Client: The target is the transcriptional repressor NrdR from Fusobacterium nucleatum subsp. nucleatum: MKCPFCSSEDTKVVDSRTTIDGSTKRRRECNNCLKRFSTYERFEESPIYVVKKDNRRVKYDREKLLRGLTFATAKRNVSREELDKIITDIERSLQNSLISEISSKDLGEKVLEKLRELDQVAYVRFASVYKEFDDIKSFIEIVEEIKKD

The starting nanobody is: QVQLVETGGGLVQPGGSLRLSCTASGFTYGINYQNWVRQAPGKGLEWLSGIFSNGSSKSYADSVKGRFTISRDNAKNTLYLQMNSLQPDDTAVYFCARFVYYLYDKRYRNHEYWGQGTQVTVSS

Predicted starting complex, target first:
């Protein structure tokens, strides 16, 4: 570990502790300048980004996906628990593969695959919107524009 | 209450063309999104194409883009699917479906209507 004061690489750990959040706090001393400093080791959460058709990168948003699924399953015999399981399974798959980006199309295909097993009408609803508009919000906005006219 | 009836299915040779029609009877309030969906033998439903009743926002599944064209005639209350370059893999029962949306009041009370389907068979 490089000393932040004098840039010497000759530093040592003099104390290590686990913090409340599960991180490791290390107290270090520079053998060159004798100053002490603390460093933290923690799990790094990498955000997942969704790449839209226009190449915009938007941070993955669980609530946005859930709203789309709720819309597609309206009046269908699909429980909230089943929707949460779909989302959790997709999130776990992405985290385990260390993917930092996924296209909107590929994310939609993962969701569609799961929906097809649960309710084919909900699958058709979601497919009709998600594949062409990137998400349900764009579809709803278009529907609102038509209503105003 | 809307009733949907598909017509125009049949037997066609590979490379051929068919035009499907879906005539609606009855009346609905709300925003109508009109769709074509198919079900191949032993398979689940596959969404193909959709269009709003005002003609906006035509969309297609990748499997049919460039070969199929959706259109509508609101005066006749009819939805069309022009299918070109048909292959044996296009063999299926073809359904029209209408999704009706009531945005501010009851998103969870949206309605869908389905036709009975028309058989399309692509074989020599």
């Amino acid at each position: 570990m490089k000393c932040p004061f004098c840039s010497s690489e000759d530093t040592k750990v003099v104390d290590s502790r686990t913090t409340i959040d599960g991180s490791t706090k290390r107290r270090r001393e520079c053998n060159n300048c004798l100053k002490r400093f603390s460093t933290y080791e923690r799990f790094e959460e990498s955000p997942i980004y969704v790449v839209k058709k226009d190449n915009r990168r938007v941070k993955y948003d669980r609530e946005k996906l859930l709203r789309g699924l709720t819309f597609a399953t309206a009046k269908r015999n699909v429980s909230r628990e089943e929707l949460d399981k779909i989302i959790t399974d997709i999130e776990r798959s992405l985290q385990n593969s260390l993917i930092s980006e996924i296209s909107s199309k590929d994310l939609g295909e993962k969701v569609l695959e799961k929906l097809r097993e649960l309710d084919q009408v909900a699958y058709v609803r979601f497919a009709s919107v998600y594949k062409e508009f990137d998400d349900i919000k764009s579809f709803i906005e278009i529907v609102e524009e038509i209503k105003k006219d | 209450q809307v009733q949907l009836v598909e017509t125009g299915g049949g037997l066609v040779q590979p490379g051929g063309s068919l035009r499907l029609s879906c005539t609606a009877s009855g009346f609905t309030y709300g925003i109508n999104y009109q769709n074509w969906v198919r079900q191949a033998p032993g398979k689940g439903l596959e969404w193909l194409s959709g269009i709003f009743s005002n003609g906006s926002s035509k969309s297609y599944a990748d499997s049919v883009k460039g070969r199929f064209t959706i259109s509508r005639d609101n005066a006749k209350n009819t939805l069309y699917l022009q299918m070109n370059s048909l292959q044996p893999d296009d063999t299926a029962v073809y359904f029209c479906a209408r999704f009706v949306y009531y945005l501010y009041d009851k998103r969870y009370r949206n309605h869908e209507y389905w036709g009975q389907g028309t058989q399309v068979t692509v074989s020599s």

Consultant: All the structures and outcomes we discuss are computed predictions, not measurements.

Client: Numbering sequentially along each chain, what does N54R in the binder's CDR2 do?

Consultant: Predicted affinity stays about level. With either the neutral amide or the longer, positive arginine, the binder has no reliable placement on the target, so there are no contacts to compare. The starting design remains the parent, the best so far and the base for new swaps.

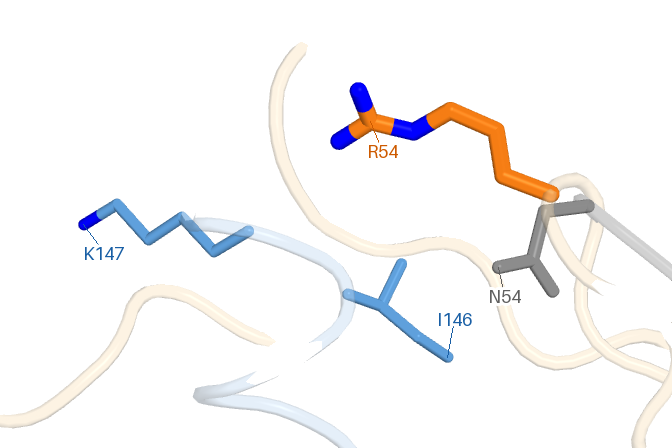
N54R near target Ile146 and Lys147, with the old side chain gray, the new one orange and target residues blue. Here and below, any dashes link polar atoms that lie close in one sampled model; the text counts only contacts that most of the models share.

Client: What about I31P, in CDR1?

Consultant: Predicted affinity rises, and this becomes the parent. The binder now takes a defined position, with Pro31 against the target's helical residues Val143, Ile146 and Lys147. Isoleucine is also nonpolar, so proline may help by restricting the loop's shape.

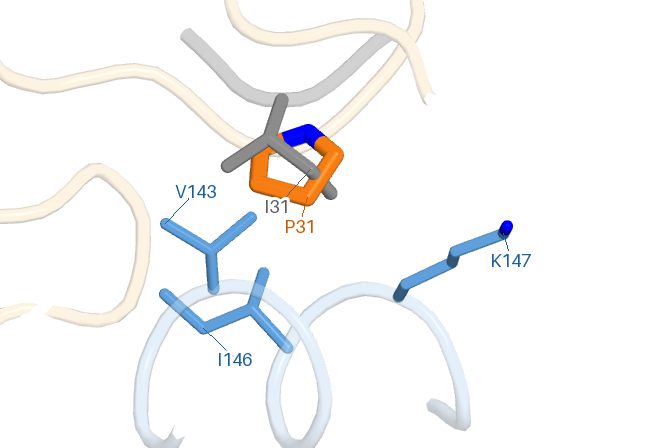
I31P with target Val143, Ile146 and Lys147.

Client: And N110I, in CDR3?

Consultant: The predicted effect is neutral, so the parent stays. Binder Asn110 rests against target Arg125 and makes a backbone hydrogen bond with Lys75. Isoleucine loses that bond and lies against target Ala74, Lys75 and Arg125. Contacts elsewhere come and go, and the changes may cancel.

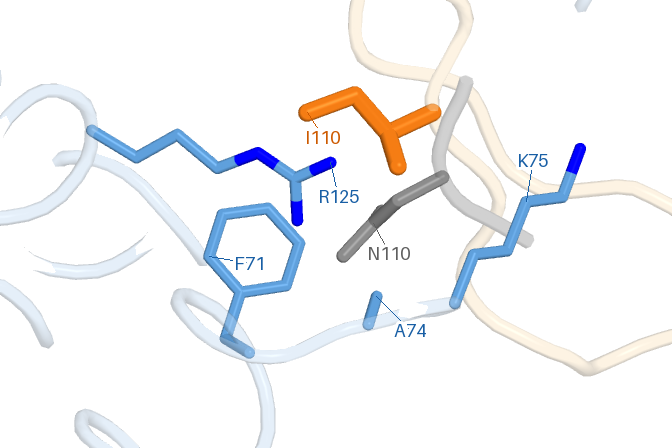
N110I with target Phe71, Ala74, Lys75 and Arg125.

Client: How does S57G in CDR2 fare?

Consultant: The modelled interaction is much the same, and the swap is left behind. Binder Ser57 only grazes target Glu132, Phe133 and Ile142, while glycine just brushes Phe133. The hydroxyl seems to contribute little in this parent.

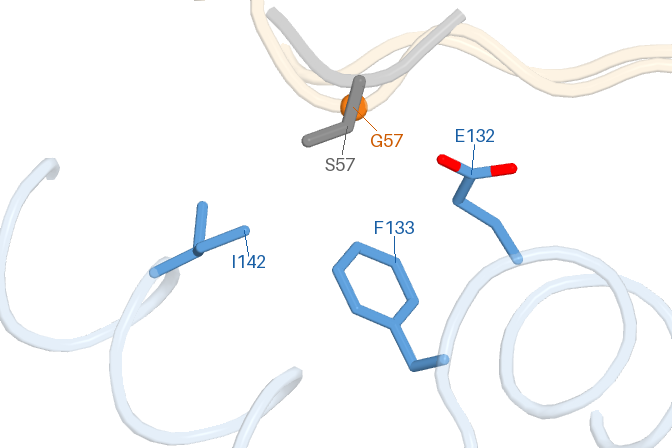
S57G with target Glu132, Phe133 and Ile142.

Client: What happens with K58T+Y101R, in CDR2 and CDR3?

Consultant: Predicted affinity falls, so neither is kept. Binder Lys58 only skims target Glu132, whereas Tyr101 sits against the target's Phe71, Phe139 and Val143. The new design cannot be placed reliably. Putting a charge on that hydrophobic patch is a plausible cause, but the swaps are not separated.

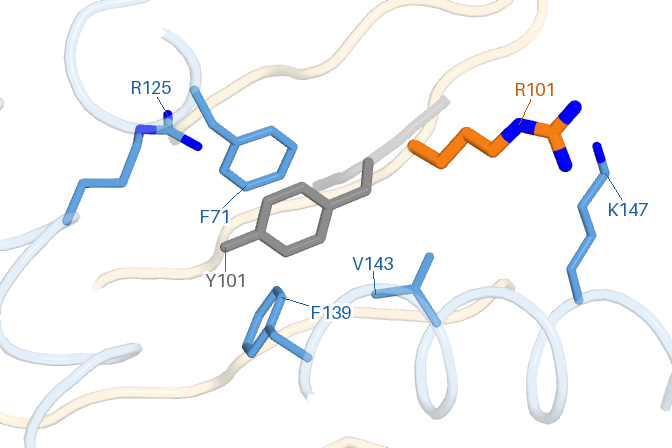
Y101R laid onto the earlier design's pose, with target Phe71, Arg125, Phe139 and Val143.

Client: What does Y108F do in CDR3?

Consultant: It leaves predicted affinity about where it is. Binder Tyr108 hardly reaches target Phe71; without the hydroxyl, the ring settles against Phe71 and Val143. Losses elsewhere, including binder Tyr33 against target Phe139, may offset that closer fit. The parent is unchanged.

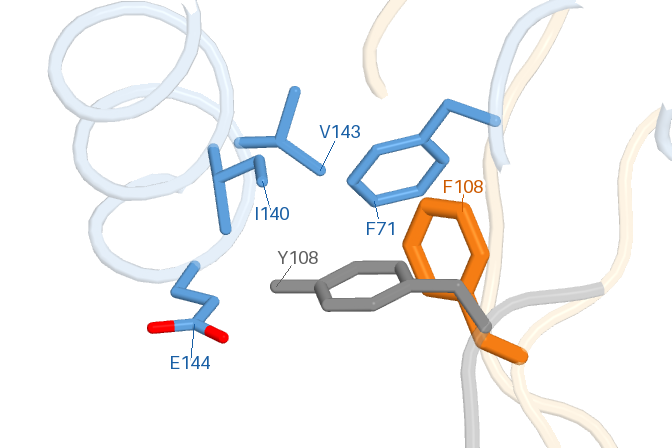
Y108F with target Phe71, Ile140, Val143 and Glu144.

Client: And N54R+H111T, in CDR2 and CDR3?

Consultant: The pair is expected neither to help nor to hurt, and is set aside. Binder Asn54 touches target Ile146, but arginine finds no lasting partner. At binder position 111, a faint contact with target Arg125 gives way to an equally faint one with Lys75.

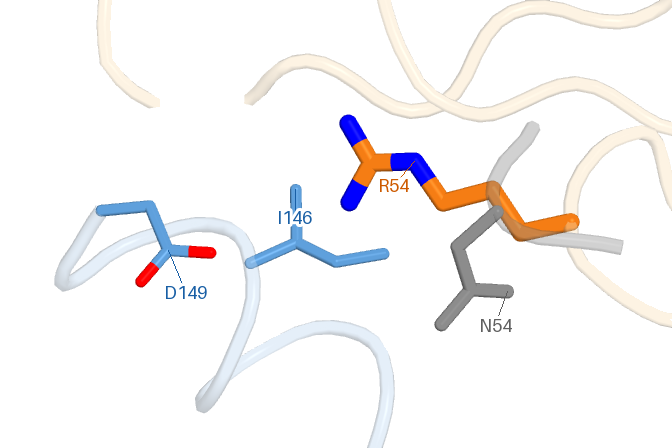
N54R with target Ile146 and Asp149.

Client: How about F52W+R109E, in the same two loops?

Consultant: Predicted affinity hardly moves, so the parent stands. Binder Phe52 lies against target Phe133, Phe139, Ile142, Val143 and Ile146, and the larger tryptophan keeps all but Phe133. Binder Arg109 has no stable partner, while glutamate forms a salt bridge with target Lys75. That looks favorable, but the pairing hides whether one swap offsets the other.

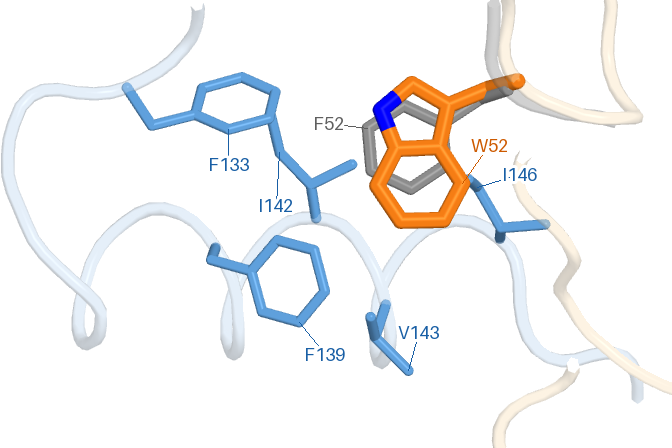
F52W with target Phe133, Phe139, Ile142, Val143 and Ile146.

Client: What comes of E112W, in CDR3?

Consultant: The modelled interaction gets far weaker, and the swap is dropped. Binder Glu112 forms salt bridges with target Arg76 and Arg125 and touches Val121. With tryptophan, the binder has no dependable placement. A bulky, neutral ring probably cannot replace the negative charge beside those arginines.

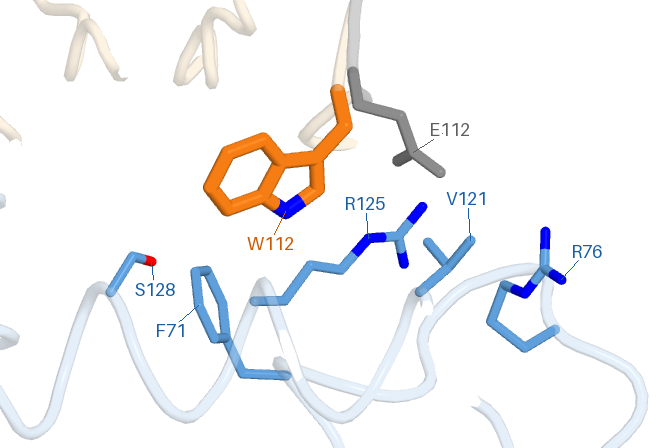
E112W with target Phe71, Arg76, Val121 and Arg125.

Client: And Y101P, also in CDR3?

Consultant: The predicted effect is roughly nil, and the parent stays. Binder Tyr101 covers target Phe71, Phe139 and Val143, while proline merely grazes Phe71. The binder shifts, however, and its framework Trp47 gains contact with target Tyr123, as does its Tyr33 with target Val129. The new arrangement may compensate for the missing aromatic ring.

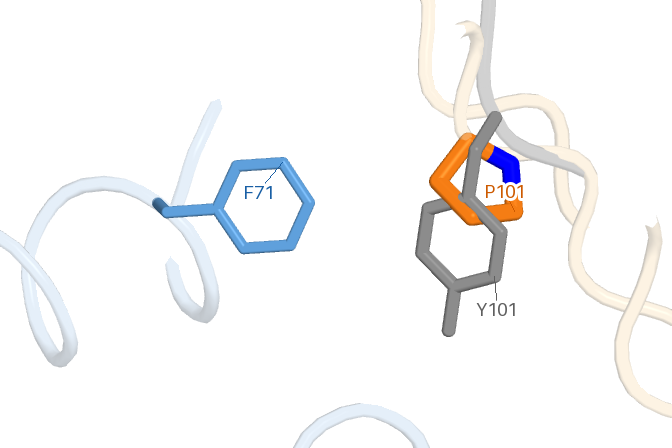
Y101P with target Phe71, the old binder laid onto the new pose.

Client: What does Y108R do?

Consultant: It is expected to hurt and is not kept. The tyrosine's light touch on target Phe71 disappears, and arginine finds no consistent partner, though binder Tyr104 gains contact with target Lys147. Such small contact changes do not really explain the decline.

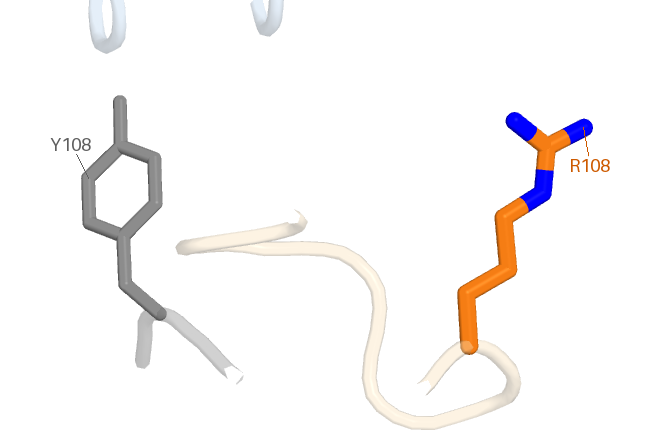
Y108R, the old binder laid onto the new pose, with no target residue close enough to draw.

Client: How does P31G+N54F, in CDR1 and CDR2, turn out?

Consultant: The predicted effect is negative, so both are discarded. In the parent, Pro31 meets target Val143, Ile146 and Lys147, and binder Asn54 also touches Ile146. The new design has no trustworthy position. Flexible glycine may undo the restraint that proline supplies, although the phenylalanine could share the blame.

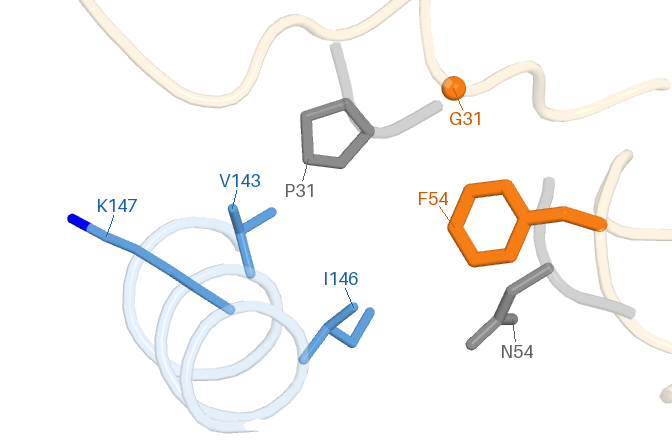
P31G+N54F with target Val143, Ile146 and Lys147.

Client: What about E112R?

Consultant: Predicted affinity falls sharply, and the parent keeps Glu112. The swap removes the acid that pairs with target Arg76 and Arg125, and the binder no longer settles in a clear position. Repulsion may contribute, but neutral tryptophan also fares very poorly, so losing the salt bridges is the likelier common cause.

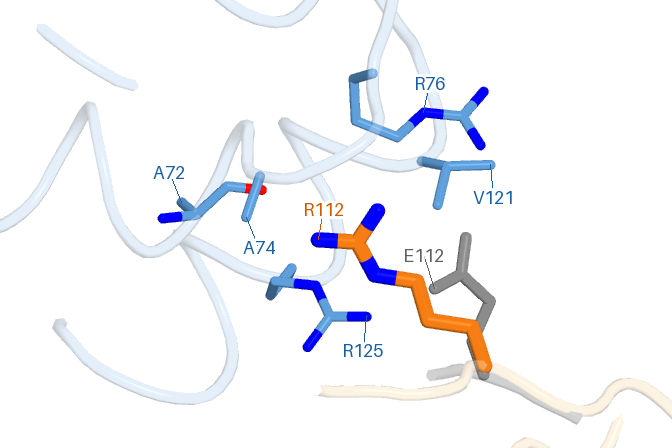
E112R laid onto the earlier design's pose, with target Arg76, Val121 and Arg125.

Client: And Y33I+Y101F, in CDR1 and CDR3?

Consultant: The modelled interaction gets stronger, and both join Pro31 in the new parent. Binder Tyr33 touches target Ser128 and Phe139; isoleucine retains Ser128. Binder Phe101 keeps the tyrosine's contacts with target Phe71, Phe139 and Val143, and shedding the hydroxyl may suit that oily patch. Elsewhere, binder Ser57 gains a hydrogen bond to target Glu132 and binder Ser59 reaches target Lys131, while binder Asn54 leaves target Ile146. Neither swap can be credited alone.

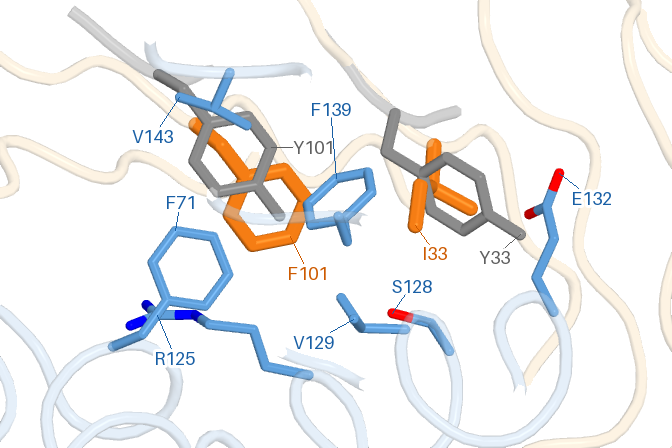
Y33I+Y101F with target Phe71, Ser128, Phe139 and Val143.

Client: What does S57N+R109G do, in CDR2 and CDR3?

Consultant: This pair is expected to hurt, so it is not carried forward. Binder Asn57 still touches target Glu132 but lacks serine's hydrogen bond, and binder Ser59 loses target Lys131. Glycine gives up the arginine's marginal contact with target Lys75. The missing bond, a looser CDR3 or both could be responsible.

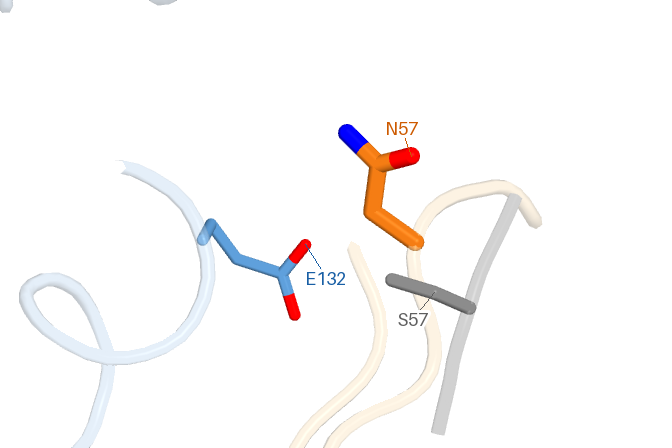
S57N with target Glu132.

Client: How about Y108V+N110I, both in CDR3?

Consultant: The modelled interaction gets weaker, and the parent holds. Binder Tyr108 now rests on target Ile140, whereas valine meets Phe71 and Val143. Binder Ile110 sits against target Phe71 and Arg125, which asparagine only brushes. These contacts do not explain the loss. N110I alone is neutral in the earlier parent, which casts some suspicion on the valine.

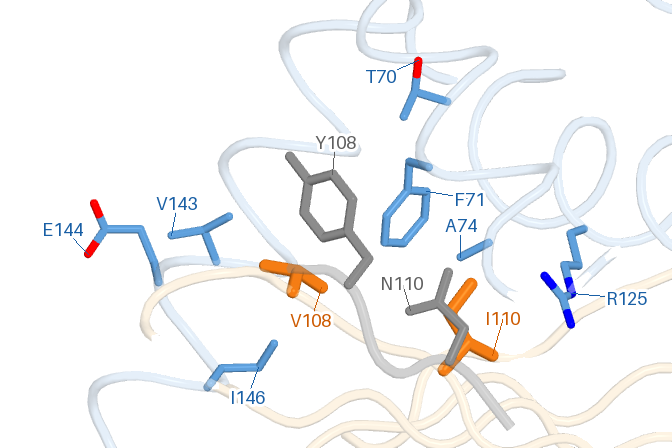
Y108V+N110I with target Phe71, Ala74, Arg125 and Val143.

Client: What does N54R do in this parent?

Consultant: Here the predicted effect is positive, and the design becomes the parent. Binder Asn54 has no lasting contact at this stage, while arginine reaches target Ile146, presumably using the nonpolar stretch of its long side chain. Binder Phe52 loses its contact with target Glu132. The earlier designs containing N54R show no gain, so its value appears to depend on the surrounding residues.

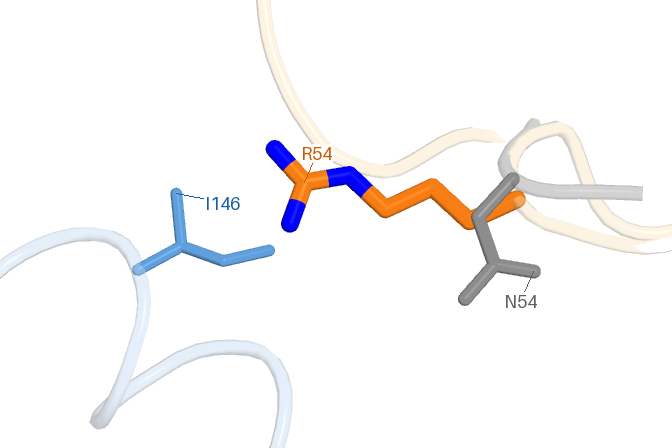
N54R with target Ile146.

Client: And R109E+N110I, side by side in CDR3?

Consultant: Predicted affinity rises, and both are kept. Binder Arg109 puts a positive charge near Lys75 in a target loop, and glutamate turns that likely repulsion into a salt bridge. Binder Asn110 hydrogen bonds to the backbone of target Phe71 and touches Arg125; isoleucine instead nestles against Phe71 and Phe139. Contacts also rearrange around CDR1. Both swaps make chemical sense, but each appears earlier in designs that do not improve, and neither is isolated here.

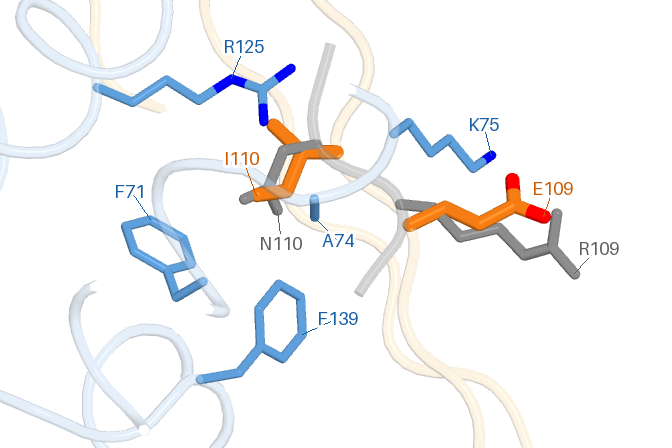
R109E+N110I with target Phe71, Lys75, Arg125 and Phe139.

Client: Which design is best overall?

Consultant: The one carrying I31P+Y33I+N54R+Y101F+R109E+N110I. Its predicted affinity is far above the starting design's, and its interface is modelled with confidence. Its sequence is: QVQLVETGGGLVQPGGSLRLSCTASGFTYGPNIQNWVRQAPGKGLEWLSGIFSRGSSKSYADSVKGRFTISRDNAKNTLYLQMNSLQPDDTAVYFCARFVFYLYDKRYEIHEYWGQGTQVTVSS

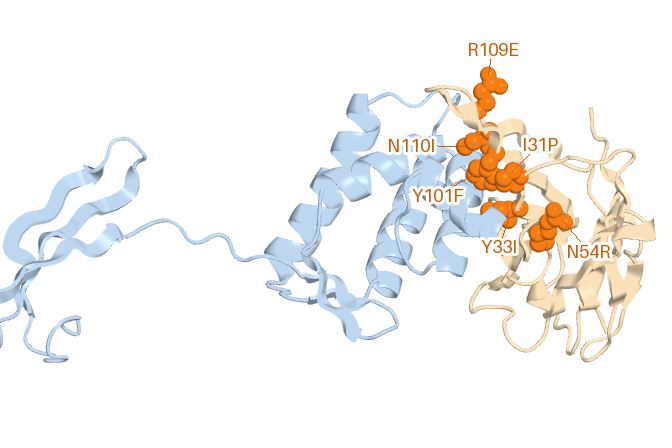
The whole final complex, with the target pale blue, the binder pale orange and side chains that differ from the start as orange spheres.

Client: So what does this target want from a binder?

Consultant: The predictions favor acids facing the target's basic residues. Binder Glu112, paired with target Arg125, is the clearest case, and binder Glu109 complements target Lys75.

They also favor nonpolar side chains against the target's helices. Binder Phe101 and Ile110 cover target Phe71 and Phe139, while binder Pro31, Ile33 and Phe52 gather around target Ile146. The binder's framework residues Val37, Leu45, Trp47 and Trp114 meet the target around Tyr123 and Val124, though no swap tests them.

In CDR2, small hydroxyl side chains appear to suit the target's acids: binder Ser56 and Ser57 hydrogen bond to target Asp149, and Ser57 also to target Glu132. The long binder Arg54 ends up against Asp149 too.

The predictions argue most strongly against tryptophan or arginine at binder position 112, and also against arginine at 108. Arginine at 101, glycine at 31, asparagine at 57 and valine at 108 are suspect, but only from paired swaps. Extra contacts alone often leave predicted affinity unchanged, so each swap is best judged in the design that will carry it.